# Nanobody design against a bacterial HMA domain-containing protein

Target, a bacterial HMA domain-containing protein: MTSVLLTVPEISCAHCAQSIVKALSPEAGVKHVSVDVDHQQVRLDFDPATISLDRVREIMEEEEYPVTEVTEVAQA

Starting nanobody, numbered sequentially along the chain: QVQLQESGGGLVQAGGSLRLSCAASGSSFFIIAMGWYRQAPGKEREFVAGIDFLGSTDYADSVKGRFTISRDNAKNTVYLQMNSLKPEDTAVYYCAVILEYPADLTLSDESYYDYWGQGTQVTVSS

Structure prediction before any mutation:
Amino acid sequence: MTSVLLTVPEISCAHCAQSIVKALSPEAGVKHVSVDVDHQQVRLDFDPATISLDRVREIMEEEEYPVTEVTEVAQA
Amino acid sequence: QVQLQESGGGLVQAGGSLRLSCAASGSSFFIIAMGWYRQAPGKEREFVAGIDFLGSTDYADSVKGRFTISRDNAKNTVYLQMNSLKPEDTAVYYCAVILEYPADLTLSDESYYDYWGQGTQVTVSS
């Protein structure tokens, strides 16, 4: 399982966060999603054997929330 | 750090009503779900009701039809309307929040709740 921090500059409010969670949460391989609205970041845990980071970035782009940076993070 | 402040508890006679409120503050994270748990003396804490960010709700069987959960997303506040109260509803009621959406979200699964309030006492006399 892989954990990443996605930088998403277009996040501006709770409605943005709602849209992102709604788009990512049903995808097979996505395990956990949280959205830090103040810092415009999405924390995502996913199974790389089931879904790729490229697919995640594609989903975000389709929702009009392009990812500008990706950082791998240690799981807590 | 998320802070949860419960209010609205108190003493009420059986058959009466109370409305609990819980306001969440200090969170930069989007709140996925909010819920209510309760713990009576000598018993384990138990799920009462939960509501997610889409408005989907779940209730313990013992409170269905008597309790209604709702939330005001603009205020990050959850409410529990408790009607037809019984002495067995006597407990400390805890508010809790989920900040991380799990793939298998179950509102009654205590392990998903990240932050908890200090609790408010509800006492129902017969």

Every structure here is a prediction, and each gain, loss or tie is calculated rather than measured.

Variant 1. Valine in place of the binder's Ser28, in CDR1, is computed to be strongly unfavorable. The serine hydrogen-bonds to the target's Asp36, lies against Asp38 and pairs its backbone with Val37. With valine, the complex cannot be modelled reliably. A branched, nonpolar side chain probably suits this acidic spot poorly, and the starting design remains the template.

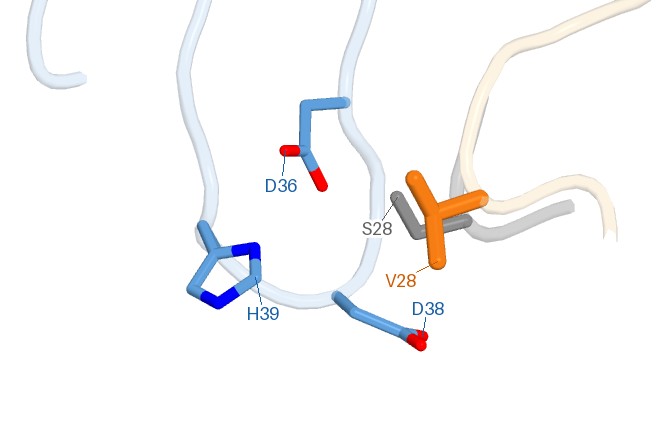
Valine in place of Ser28 near the target's Asp36, Asp38 and His39, with the old side chain gray, the new one orange and target residues blue. In every panel, a dashed line is a polar contact in that particular model; the text counts only contacts that most of the models share.

Variant 2. With asparagine in place of Tyr101, in CDR3, predicted binding is essentially unchanged. The tyrosine rests against the target's Val21, Ser25 and Val33. Asparagine keeps the Val21 contact and the backbone hydrogen bond to Val33, but trades the rest for a hydrogen bond to Ser25. That bond may offset the loss of the ring. Tyrosine stays.

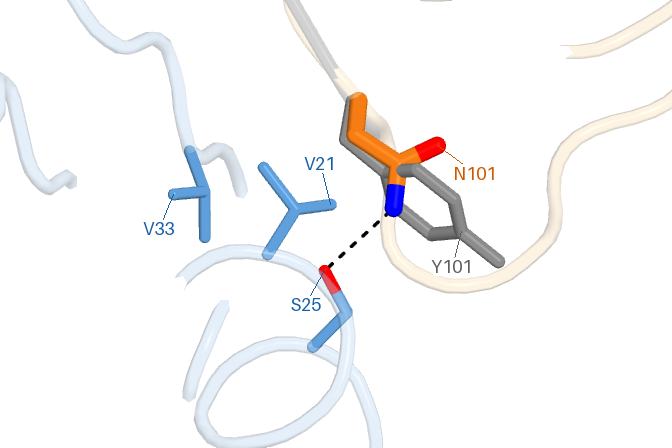
Asparagine in place of Tyr101, with the target's Val21, Ser25 and Val33.

Variant 3. Isoleucine in place of Ser28 ranks far lower than the template. As with valine, no dependable binding arrangement emerges. Both residues branch close to the backbone and lack a hydroxyl, so crowding and the loss of the hydrogen bond to the target's Asp36 are both plausible causes. The change is dropped.

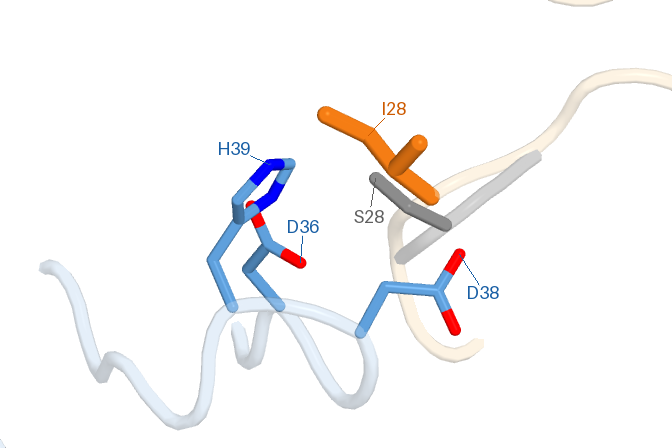
Isoleucine in place of Ser28, with the target's Asp36, Asp38 and His39.

Variant 4. Leucine in place of Phe29, in CDR1, is computed to be neutral. The phenylalanine lies along the target's strand at Ser34, Val35 and Asp36, whereas leucine retains only the Asp36 contact. Full coverage by an aromatic ring therefore seems dispensable here. With nothing gained, the template keeps phenylalanine.

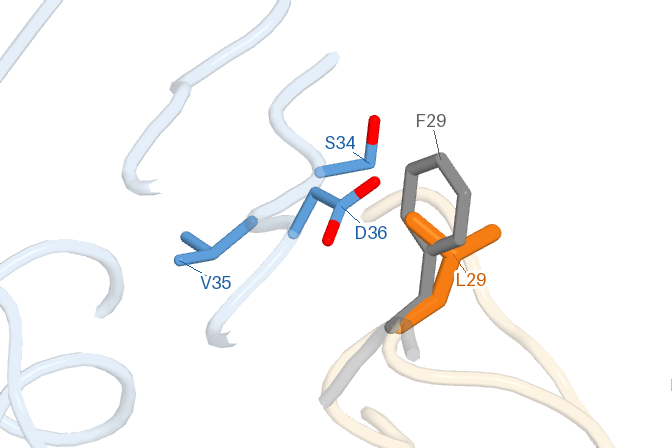
Leucine in place of Phe29, with the target's Ser34, Val35 and Asp36.

Variant 5. With serine in place of Glu100, in CDR3, the modelled interaction gets much stronger. The glutamate sits against the target's Ser34, while serine only grazes His32, Val33 and Ser34, so new contacts do not account for the gain. More likely the glutamate is a liability, perhaps because its charge is partly shielded from water or lies near the target's Asp45. This variant becomes the template.

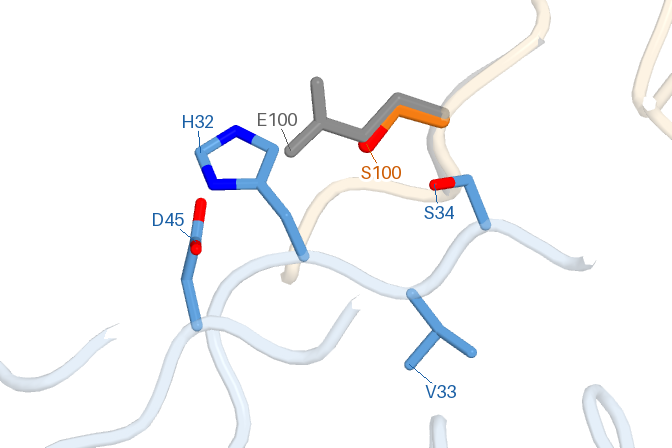
Serine in place of Glu100, with the target's His32, Val33, Ser34 and Asp45.

Variant 6. Leucine in place of Phe53, in CDR2, is predicted to weaken binding sharply. In the template, the ring lies on the target's helix at Gln18, Val21 and Lys22. The leucine variant has no trustworthy placement on the target. A broad, flat side chain may be needed to cover the valine and the nonpolar stems of its neighbors. Phenylalanine is retained.

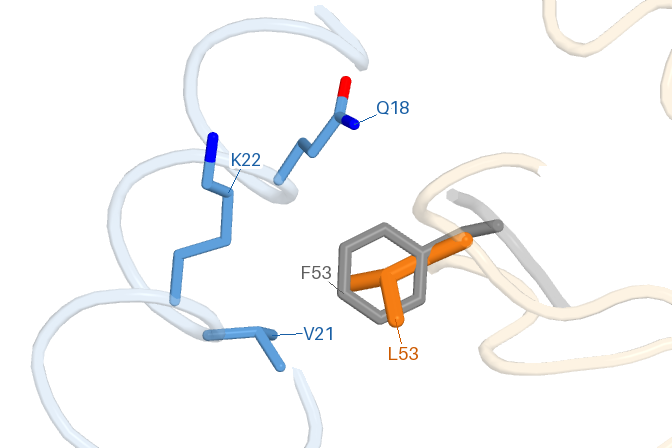
Leucine in place of Phe53, with the target's Gln18, Val21 and Lys22.

Variant 7. Isoleucine in place of Phe53 is predicted to bind far more weakly. Again the position of the nanobody is too uncertain for new contacts to be read. Together with leucine, this suggests that hydrophobicity alone cannot replace the ring over the target's Gln18, Val21 and Lys22. The template is unchanged.

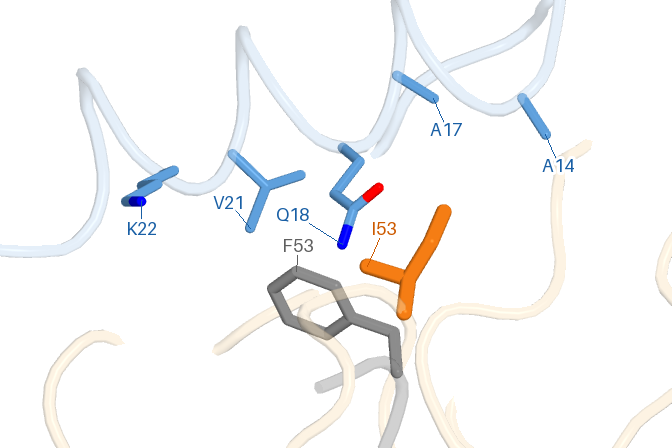
Isoleucine in place of Phe53, with the target's Ala14, Ala17, Gln18, Val21 and Lys22.

Variant 8. Serine in place of Pro102, in CDR3, is computed to be favorable. Both residues make only glancing contact with the target's Lys31 and His32. The difference appears next door, where the binder's Tyr101 regains contact with Val33, present in the starting design but absent from this template. Removing proline's constraint on the backbone may let the loop settle against the strand. Ser102 joins Ser100 in the new template.

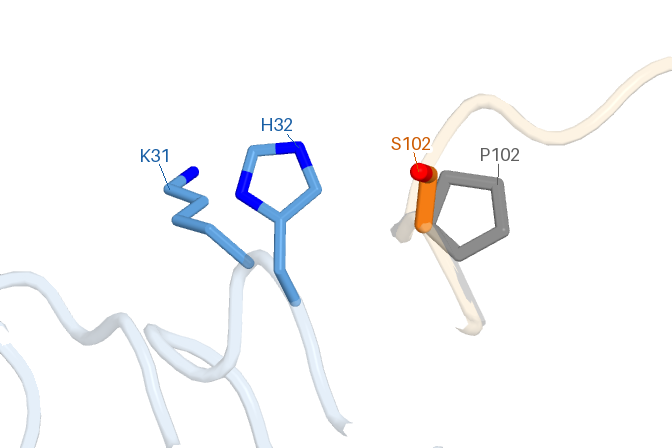
Serine in place of Pro102, with the target's Lys31 and His32.

Variant 9. With tyrosine in place of Ser28, the modelled interaction gets much weaker. The backbone bond to the target's Val37 and the contact with Asp38 survive, but the hydrogen bond to Asp36 is lost. Tyrosine has a hydroxyl, though presumably too far from the backbone to stand in for serine's. A new hydrogen bond from the binder's Ser102 to the target's His32 does not make up the difference, and Ser28 stays.

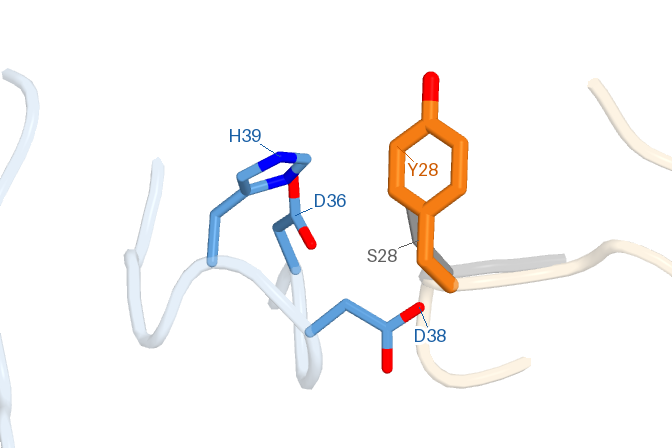
Tyrosine in place of Ser28, with the target's Asp36, Asp38 and His39.

Variant 10. Arginine in place of Tyr101 ranks lower. In this template, tyrosine contacts the target's Val21, Ser25 and Val33 and hydrogen-bonds to the backbone of Ser25. Arginine keeps only the Val21 contact and the backbone pairing with Val33, although the binder's Phe29 now reaches the target's Arg43. Unlike asparagine, it forms no bond to Ser25 in exchange for the ring, and its charge may be ill suited to this partly nonpolar patch. It is not adopted.

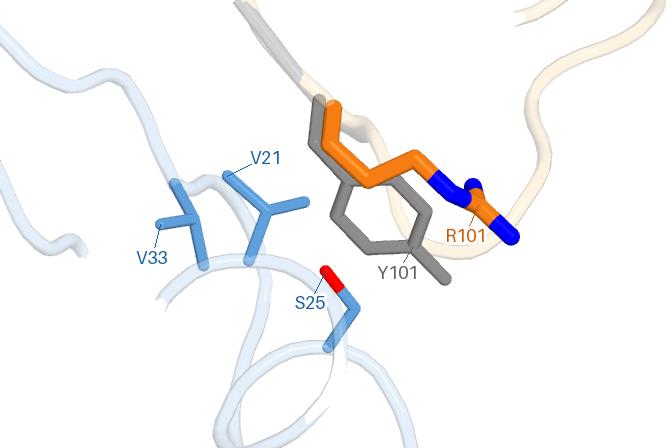
Arginine in place of Tyr101, with the target's Val21, Ser25 and Val33.

Variant 11. Tryptophan in place of Tyr101 is predicted to strengthen binding. It gives up the hydrogen bond to the backbone of the target's Ser25, but keeps the contacts with Val21, Ser25 and Val33, including the backbone pairing, and extends to Val30 and His32. The binder's Ala103 also comes to rest against the target's Lys31. The larger ring appears to fill the space between helix and strand more completely. Trp101 is carried forward with Ser100 and Ser102.

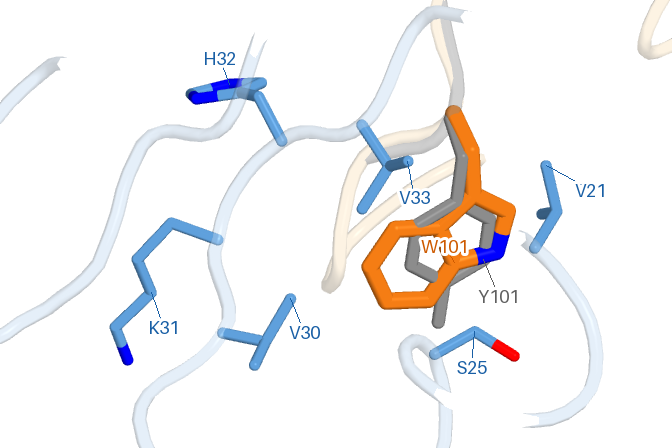
Tryptophan in place of Tyr101, with the target's Val21, Ser25, Val30, Lys31, His32 and Val33.

Variant 12. Glycine in place of Ser28 is computed to be highly unfavorable. The backbone bond to the target's Val37 remains, but the interactions with Asp36 and Asp38 disappear. The binder's Phe29 also loses Ser34 and Val35, and its Phe30 loses the backbone bond to Val35, while Ser102 gains a hydrogen bond to His32. Since glycine adds no bulk, crowding cannot explain every loss at this position; the serine's bond to Asp36 probably helps hold CDR1 along the strand. The template keeps it.

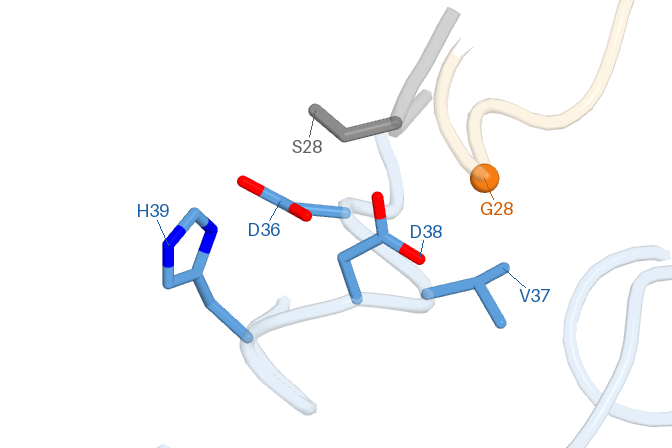
Glycine in place of Ser28, with the target's Asp36, Val37, Asp38 and His39.

Variant 13. Isoleucine in place of Phe29 ranks far lower. It leaves the target's Ser34, Val35 and Asp36 and merely brushes Ala14. The binder's Ser28 shifts too, exchanging its usual interactions for a contact with Val37 and a hydrogen bond to Asp38, and Ser102 bonds to His32. Because leucine is tolerated here in the starting design, the likely problem is isoleucine's branch beside the backbone, more than the missing ring. The change is discarded.

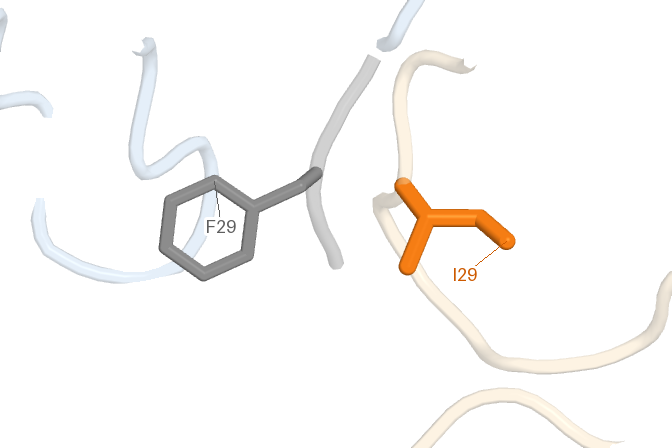
Isoleucine in place of Phe29, with the old binder laid onto the new pose and no target residue near enough to be drawn.

Variant 14. Tyrosine in place of Phe53 leaves the modelled interaction about as strong as before. In the current template, phenylalanine contacts the target's Val21 and Lys22, while tyrosine contacts Gln18 and Val21. Either ring covers Val21, which supports the inference from leucine and isoleucine that aromatic shape matters here. The hydroxyl brings no evident benefit, so phenylalanine stays.

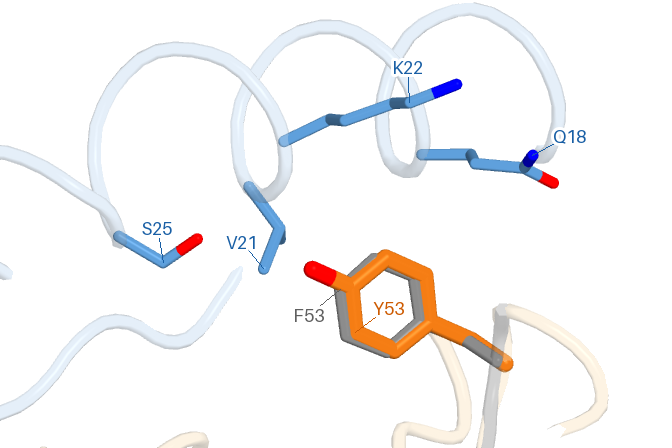
Tyrosine in place of Phe53, with the target's Gln18, Val21, Lys22 and Ser25.

Variant 15. Tryptophan in place of Ile32, in CDR1, is predicted to bind much more weakly. Both side chains contact the target's Val21, so the contacts do not explain the drop. The binder's Phe30, Phe53 and Trp101 already gather around that valine, and there may be little room for another large ring. Isoleucine is retained.

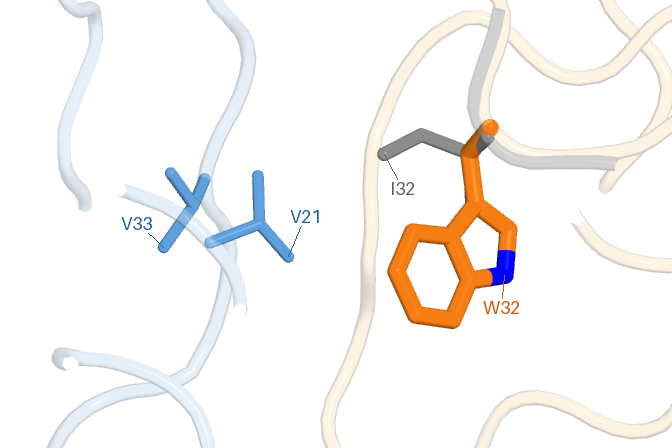
Tryptophan in place of Ile32, with the target's Val21 and Val33.

Variant 16. Leucine in place of Ile32 is computed to be unfavorable. It still contacts the target's Val21, and the binder's Ser28 gains a backbone bond to Asp38. In CDR3, however, Trp101 loses His32 and Ala103 no longer rests against Lys31. Leucine and isoleucine are the same size, so shape appears to matter, perhaps through its effect on the seating of CDR3. The template stands.

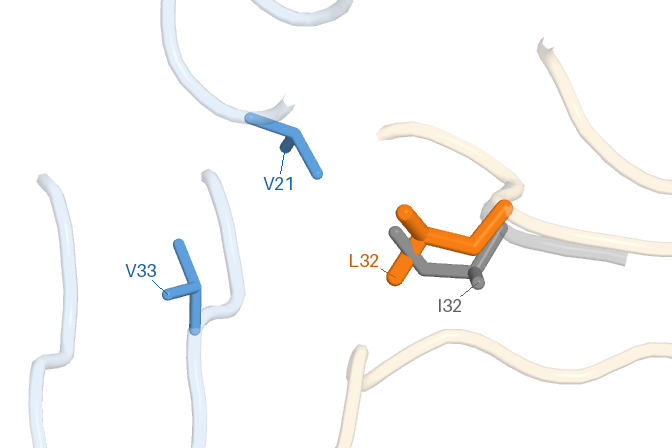
Leucine in place of Ile32, with the target's Val21 and Val33.

Variant 17. Leucine in place of Ser100 makes no appreciable difference to predicted binding. It lies firmly against the target's His32, Val33 and Ser34, which serine only skims, yet the added contact brings no advantage. The position evidently has room for a larger residue, which suggests that the earlier gain comes from removing glutamate's charge. Serine stays.

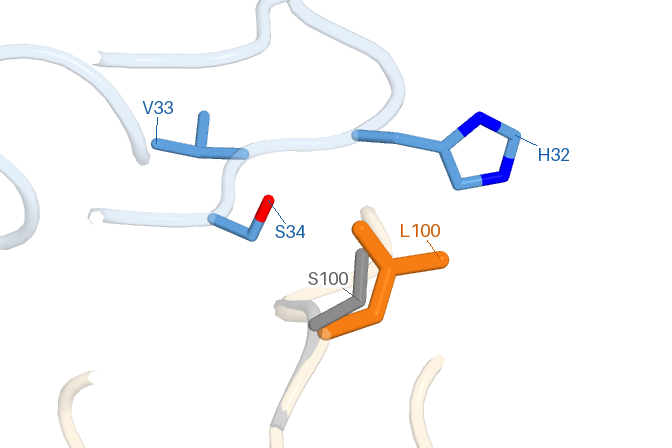
Leucine in place of Ser100, with the target's His32, Val33 and Ser34.

The best design overall is variant 11, with serine in place of Glu100, tryptophan in place of Tyr101 and serine in place of Pro102. It ranks far higher than the starting nanobody, and its interface is predicted with confidence.

Final sequence: QVQLQESGGGLVQAGGSLRLSCAASGSSFFIIAMGWYRQAPGKEREFVAGIDFLGSTDYADSVKGRFTISRDNAKNTVYLQMNSLKPEDTAVYYCAVILSWSADLTLSDESYYDYWGQGTQVTVSS

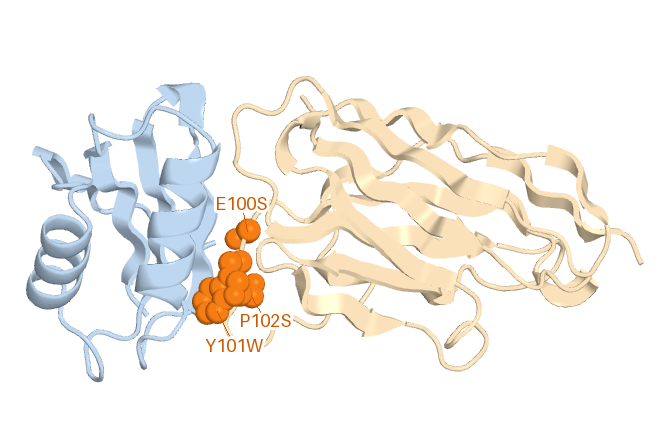
The whole final complex, with the target pale blue, the binder pale orange and the side chains that differ from the start as orange spheres.

The predictions favor a binder that pairs its backbone with the target's strand while covering the adjacent helix with hydrophobic side chains. In CDR1, the binder's Phe30 and Ser28 form backbone bonds to the target's Val35 and, just past the strand, Val37. In CDR3, Trp101 and Ala103 do the same with Val33 and Lys31. Position 28 favors serine, with its short reach to the target's Asp36, over valine, isoleucine, tyrosine and glycine. Position 29 accepts phenylalanine or leucine, but isoleucine is best avoided.

On the helix, the target's Val21 is the focus, surrounded by the binder's Phe30, Ile32, Phe53 and Trp101. The predictions favor an aromatic ring at 53, where leucine and isoleucine are costly, and isoleucine at 32 over either leucine or tryptophan. Phe30 also covers the target's Ala14, Ala17 and Gln18, and Leu54 meets Lys22, but neither of these binder positions is varied, so their preferences are unknown.

In CDR3, the predictions favor tryptophan at 101 to bridge helix and strand, flanked by an uncharged serine or leucine at 100 and a serine at 102. The residues to avoid in this loop are glutamate at 100, arginine at 101 and proline at 102.